# Substitutions in a minibinder against a Bifidobacterium DUF4391 protein

## The starting design

The starting design was a 65-residue minibinder with four β-strands, directed at a DUF4391 domain-containing protein from Bifidobacterium. It had no reliable pose on the target, so none of its residues could be assigned a contact. All structures and outcomes here were computed rather than measured, with each design ranked by the quality of its predicted interface.

Target sequence: MNEIESITMLALARSANTGLADGKLIPEVLIIGLKLTAKSTEIPSEVIELIAGQRKSGIVFSCVREVPFEGRTREECAFAVRRAQPGRAGHTLIYHVYAGDWQPAGECQLELTGSTIDELWASLCSQAILGTTDFENLDARIVQHGEIARLEADVDKLTRDHQRAKNPAQRNEIYAKLHKAKTQLAQMREV

Starting binder: MRYVIIIRSADGYLVIIFDDDGDDITMTVYKASSLEEAKEIARRLGGVSEFSDDDDGRIVVVVER

This is the structural model for those sequences.
């Protein structure tokens, strides 16, 4: 369904070529460019799962799309990674594809930070998902970020549903749900 | 180690060959107009002898050393 125009190896980072210490979790980091076709505007999660699932490398995908902008087109970039979801010790790891927001391509950059290959990977995941090089408590912060995004989507949907509801009882029910979602969102943002 | 991946593209298929020789990783991409052509590329240039499929019609083959 999602279609890729081109795939490019952009970078390889290993201890030998970066001067960073070896990691314990991964042997290297790759940056792979995915140019989307004109008909594709979403992160190609299935392609990312397929490519990243073949090796233990850390892989940052730089996804590029062209979208209409002010009577022309512009290139936009979003970073995506496949990363193990935080979970119970001793259980089989479950992986997800995480992605950041689409931005004008000229504003998309990754910084190479960290003292080890593992730290470089953690920093790059934080940059892709959270927009910061700070990877302290990364997995907990990814979970919180996802819950905030889910609640934001719920609020948006409920707002539209409330505006479109014609039945007074239905409008009141939706309003109650909307209020609850907004309260939960405010509480999560206070942390 | 070598991985060969076939995926659906806009006008056909992409055959992606990853080679890791221990010093460097190279990625070569070929275009094919049909699945049969993609498989032939995987055989001839990727060294694939057998294919495995997933349910989405995407093909992943590991050619190990």

Each mutant was made from, and compared with, the best design up to that point, called the parent sequence. Substituted positions always belong to the binder.

## The third strand and other strand and loop sites

The first mutant carried asparagine in place of Ile25 and tryptophan in place of Met27, both in the third strand, with glutamine in place of Val60 in the fourth. It ranked worse and had no reliable pose. Two aliphatic side chains had become polar and a flexible one bulky, but their effects could not be separated.

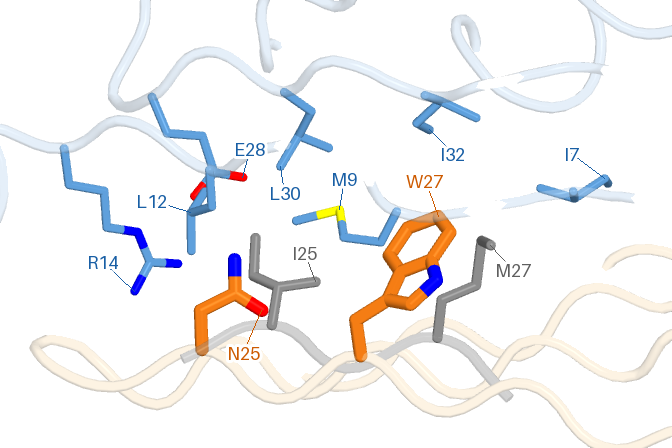
Asn25 and Trp27 with target residues including Ile7, Met9, Leu12 and Leu30; in the close-ups, old side chains are gray, new ones orange and target residues blue. In every panel, a dashed line is a polar contact in that particular model; the discussion ignores those that don't recur across predictions.

Glutamate in place of Ile25 was then tested alone. This mutant also ranked worse, with its placement still uncertain. The result suggested that position 25 preferred a hydrocarbon side chain to a charged one, although no contacts were available to show why.

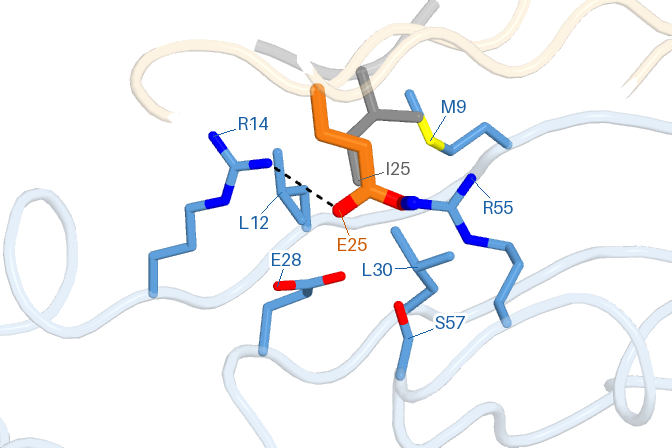
Glutamate in place of Ile25, with target Leu12, Arg14, Glu28, Leu30 and Arg55.

Glutamate in place of the loop residue Asp56 lengthened the side chain while keeping its negative charge. The ranking was essentially unchanged and no pose emerged, as might be expected of so conservative a substitution.

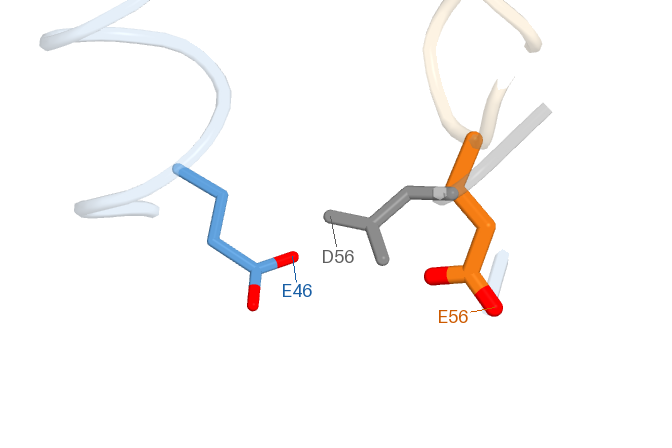
Glutamate in place of Asp56, with target Glu46.

Another mutant combined aspartate in place of Ser9 (first strand), glutamate in place of Asp54 (a loop) and lysine in place of Arg58 (fourth strand). It ranked about level with the parent sequence. One added charge and two charge-preserving exchanges left the binder without a settled position.

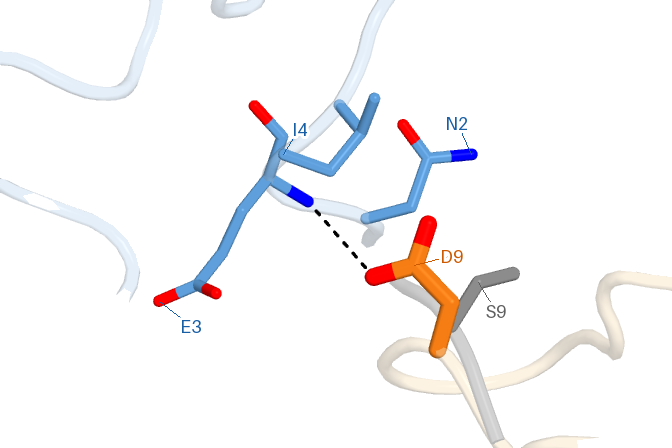
Aspartate in place of Ser9, with target Asn2, Glu3 and Ile4 and the parent laid onto the mutant's pose.

## The first and fourth strands

Isoleucine in place of Tyr3, in the first strand, was paired with threonine in place of Val60, in the fourth. The rank barely moved. Both new side chains, which are β-branched and suit strands, packed against Gln54 on a target helix. These contacts brought no evident advantage, and the substitutions were not retained.

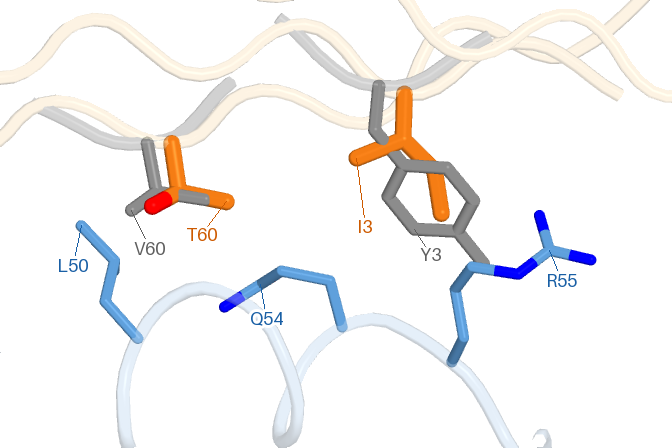
Isoleucine in place of Tyr3 and threonine in place of Val60, with target Leu50, Gln54 and Arg55.

## The second and third strands and the loops

Glutamate in place of Asp20, in the second strand, was combined with serine in place of Met27. The mutant ranked worse and could not be placed with confidence. Losing the long nonpolar methionine was a plausible cause, but the longer acid could also have contributed.

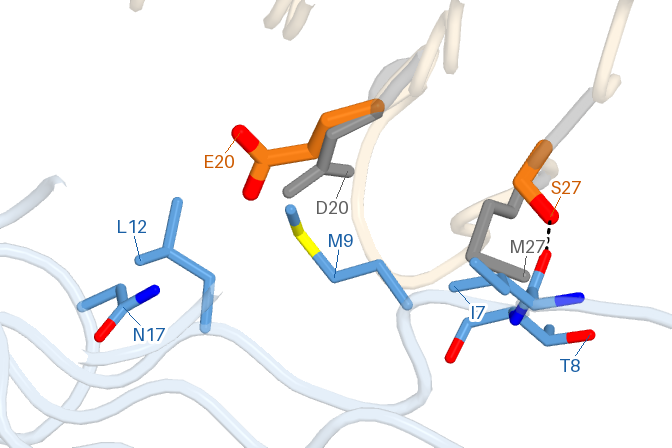
Serine in place of Met27 and glutamate in place of Asp20, with target Ile7, Thr8, Met9, Leu12 and Asn17 and the parent laid onto the mutant's pose.

Proline in place of Phe18 altered the second strand. A worse ranking followed, again without a dependable pose. Proline lacks the backbone NH used in strand pairing, so it may have disturbed the sheet as well as removing an aromatic surface.

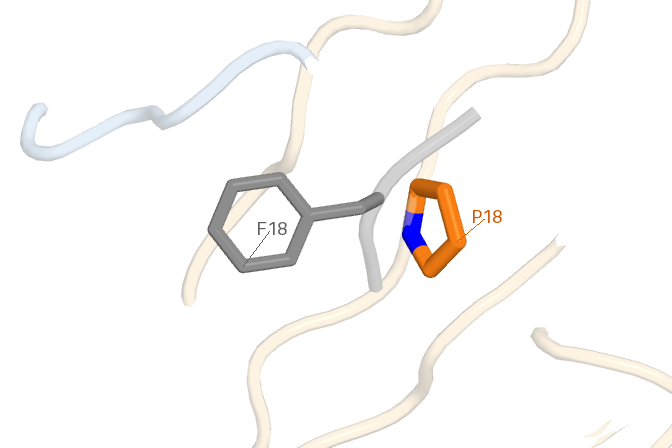
Proline in place of Phe18, with the parent laid onto the mutant's pose and no target residue near enough to draw.

Three loop substitutions came together: valine in place of Ala10, serine in place of Asp23 and asparagine in place of Asp56. The mutant ranked much like its parent. Val10 lay against target Thr37 and the backbone of Ser23 hydrogen-bonded to target Arg14, while Asn56 found no consistent partner. These loop contacts were apparently too little to matter, and the mutant was set aside.

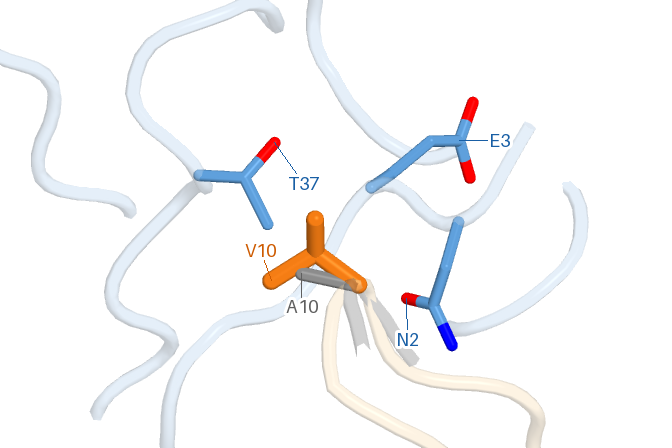
Valine in place of Ala10, with target Asn2, Glu3 and Thr37.

Glutamine in place of Ile25 was tested with valine in place of Arg58. This pair ranked worse and gave no trustworthy pose. Every mutant with a polar residue at position 25 had now fallen behind, although the loss of Arg58 might have shared the responsibility here.

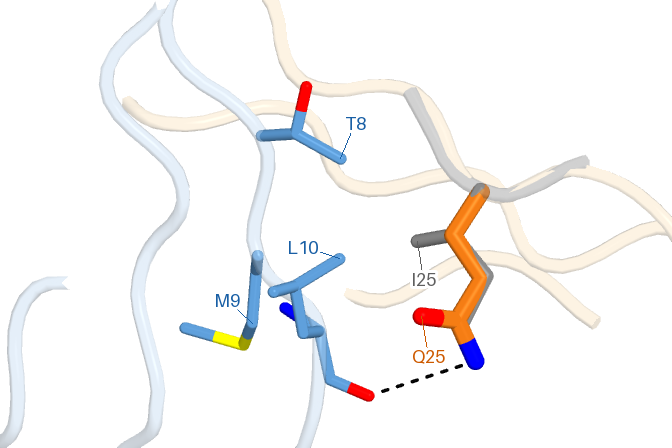
Glutamine in place of Ile25, with target Thr8, Met9 and Leu10 and the parent laid onto the mutant's pose.

Tyrosine in place of Phe18 was accompanied by glutamate in place of Asp56. The mutant ranked worse, and its pose remained unresolved. Because Glu56 alone had made little difference, the tyrosine was the likelier cause, perhaps because its hydroxyl was costly to bury. The starting design was still the parent sequence.

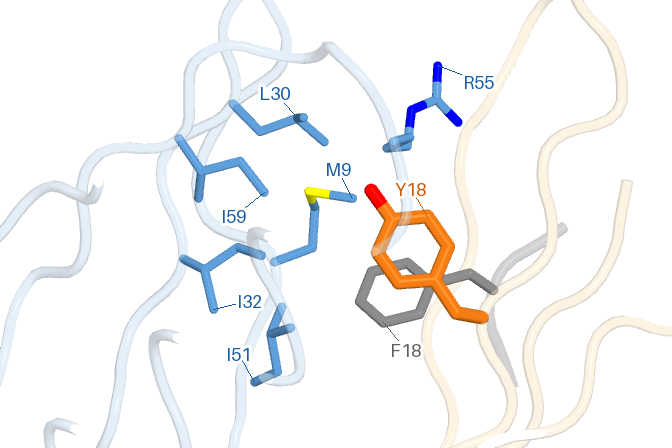
Tyrosine in place of Phe18, with target Met9, Leu30, Ile32, Ile51 and Arg55.

## The first and second strands

Tyrosine in place of Ile7 and phenylalanine in place of Leu14 put aromatic rings on the first and second strands, where the old residues had no assignable contacts. The mutant ranked far better and became the parent sequence. It adopted a defined pose, with Tyr7 against Val47 and Leu50 of the target helix and Phe14 against target Ile4 and Ile7. The broad rings probably covered these aliphatic side chains well enough to anchor the binder, but neither substitution was tested alone.

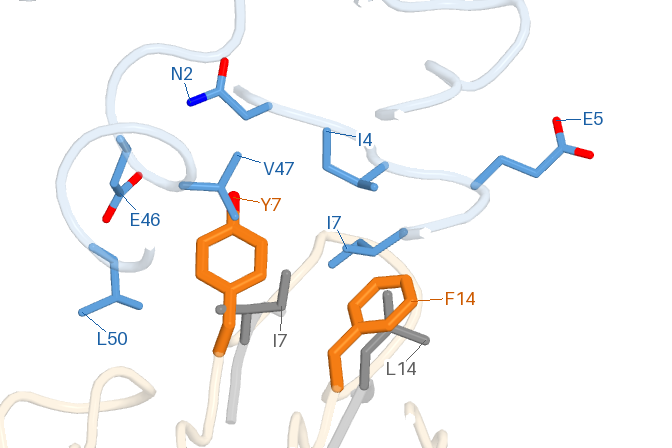
Tyrosine in place of Ile7 and phenylalanine in place of Leu14, with target Ile4, Ile7, Val47 and Leu50.

The next mutant had phenylalanine in place of Ile16, threonine in place of Asp20 and glutamate in place of Asp24. In the parent, Ile16 packed between target Ile7 and Ile51. Asp20 formed salt bridges with target Arg14 and Arg55, despite lying near the like-charged Glu28, and the loop residue Asp24 only grazed target Leu12 and Arg14. The mutant ranked far worse, and the defined pose was lost. Threonine could not supply the salt bridges, and phenylalanine may have crowded a space suited to isoleucine; either could have accounted for the drop.

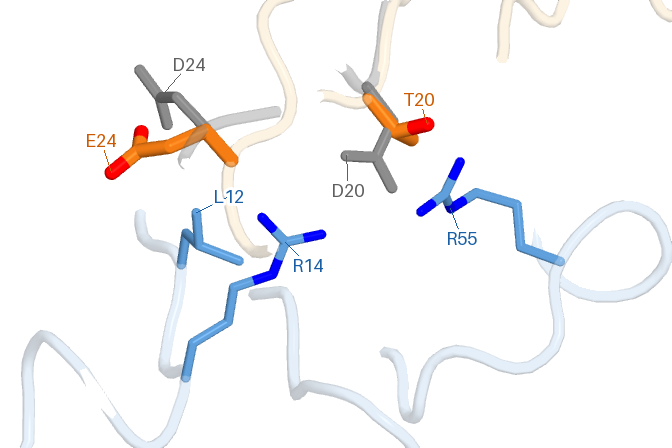
Threonine in place of Asp20 and glutamate in place of Asp24, with target Leu12, Arg14 and Arg55 and the mutant laid onto the parent's pose.

## The third strand and the first hairpin

Leucine in place of Ile25 changed the branching of a side chain that had rested on target Arg14 and Glu28. This single substitution ranked better and was carried forward. Leu25 still touched Glu28 and now reached Leu12, Leu30 and Arg55 instead of Arg14, while a backbone hydrogen bond from binder Gly22 to target Arg14 disappeared. Better packing against the two target leucines probably outweighed that loss, and a nonpolar site would also fit the earlier results with asparagine, glutamate and glutamine.

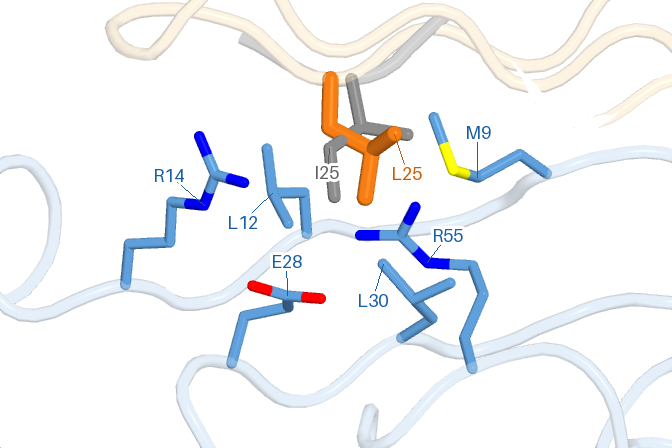
Leucine in place of Ile25, with target Leu12, Arg14, Glu28, Leu30 and Arg55.

Tryptophan in place of Tyr7 was combined with tyrosine in place of Lys31. Tyr7 had packed against target Val47 and Leu50, and Lys31, in the third strand, had hydrogen-bonded to the backbone of target Glu5. The mutant ranked far worse and no longer held a reliable pose. The larger indole may have fitted poorly against the helix, or the lysine's hydrogen bond may have been important; the pair did not distinguish these explanations.

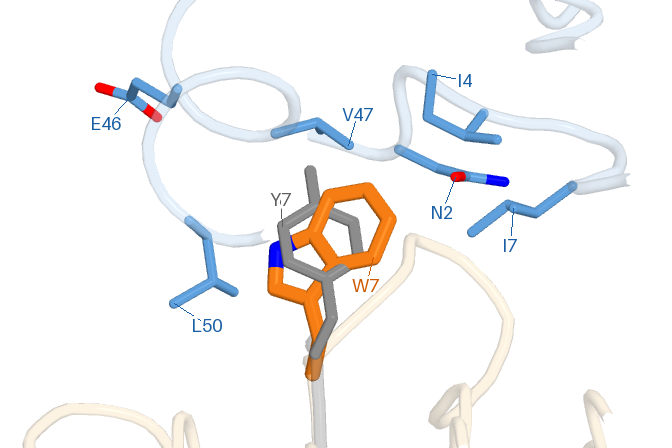
Tryptophan in place of Tyr7, with target Ile4, Ile7, Glu46, Val47 and Leu50.

Asparagine in place of Ser9 and serine in place of Asp11 altered the turn region after the first strand, and glutamate in place of Thr28 altered the third strand. Ser9 had only brushed target Met1 and Asn2, Asp11 had brushed target Thr37, and Thr28 had no persistent contact. The mutant ranked better and replaced the parent sequence. Asn9 packed against target Glu3 and Ile4 and hydrogen-bonded to the Ile4 backbone, Ser11 hydrogen-bonded to Glu3, and binder Glu28 had no stable partner. Neutral hydrogen-bond donors plausibly suited the acidic N-terminal segment of the target, though no individual contribution was isolated.

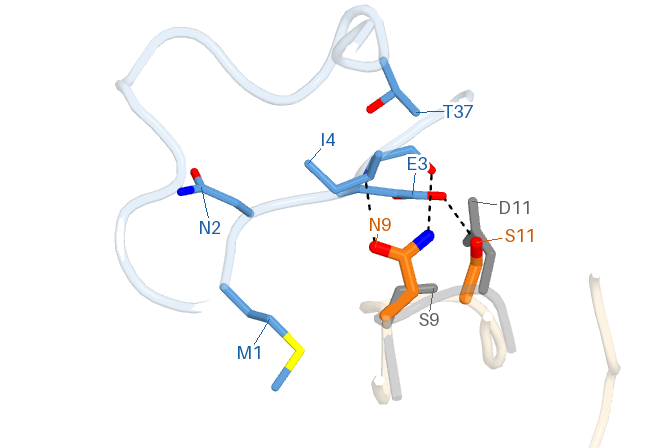
Asparagine in place of Ser9 and serine in place of Asp11, with target Met1, Asn2, Glu3, Ile4 and Thr37.

## The complete interface

That mutant was the best design overall. It ranked far better than the starting design and had a confidently predicted interface, with the substituted residues Tyr7, Asn9, Ser11, Phe14, Leu25 and Glu28.

Final binder: MRYVIIYRNASGYFVIIFDDDGDDLTMEVYKASSLEEAKEIARRLGGVSEFSDDDDGRIVVVVER

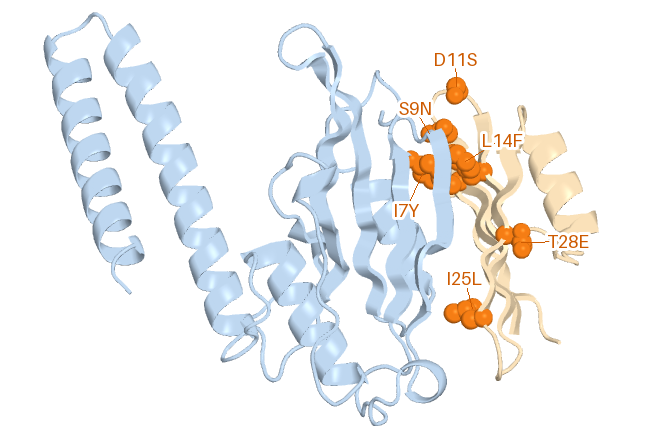
The final complex, with the target pale blue, the binder pale orange and side chains differing from the start shown as orange spheres.

The predictions favored a largely nonpolar sheet face spanning the target's helix and strands. Binder Tyr7 and Phe14 supplied aromatic cover for target Val47, Leu50, Ile4 and Ile7, and Leu25 suited target Leu12 and Leu30. Between them, binder Ile16, Phe18 and Met27 packed into the patch formed by target Ile7, Met9, Ile32 and Ile51. Binder Tyr3, Ile5, Arg58 and Val60 lay along the helix around Leu50 and Gln54.

At the rim, the favored design placed an acid at position 20 against target Arg14 and Arg55, and neutral donors at 9 and 11 toward target Glu3 and Ile4. Lysine at 31 reached the target Glu5 backbone.

The predictions argued against polar residues at position 25 and against proline, and probably tyrosine, at 18. On the weaker evidence of combined substitutions, they also discouraged larger side chains at 7 and 16 than tyrosine and isoleucine, respectively, and the replacement of Asp20, Met27 or Lys31.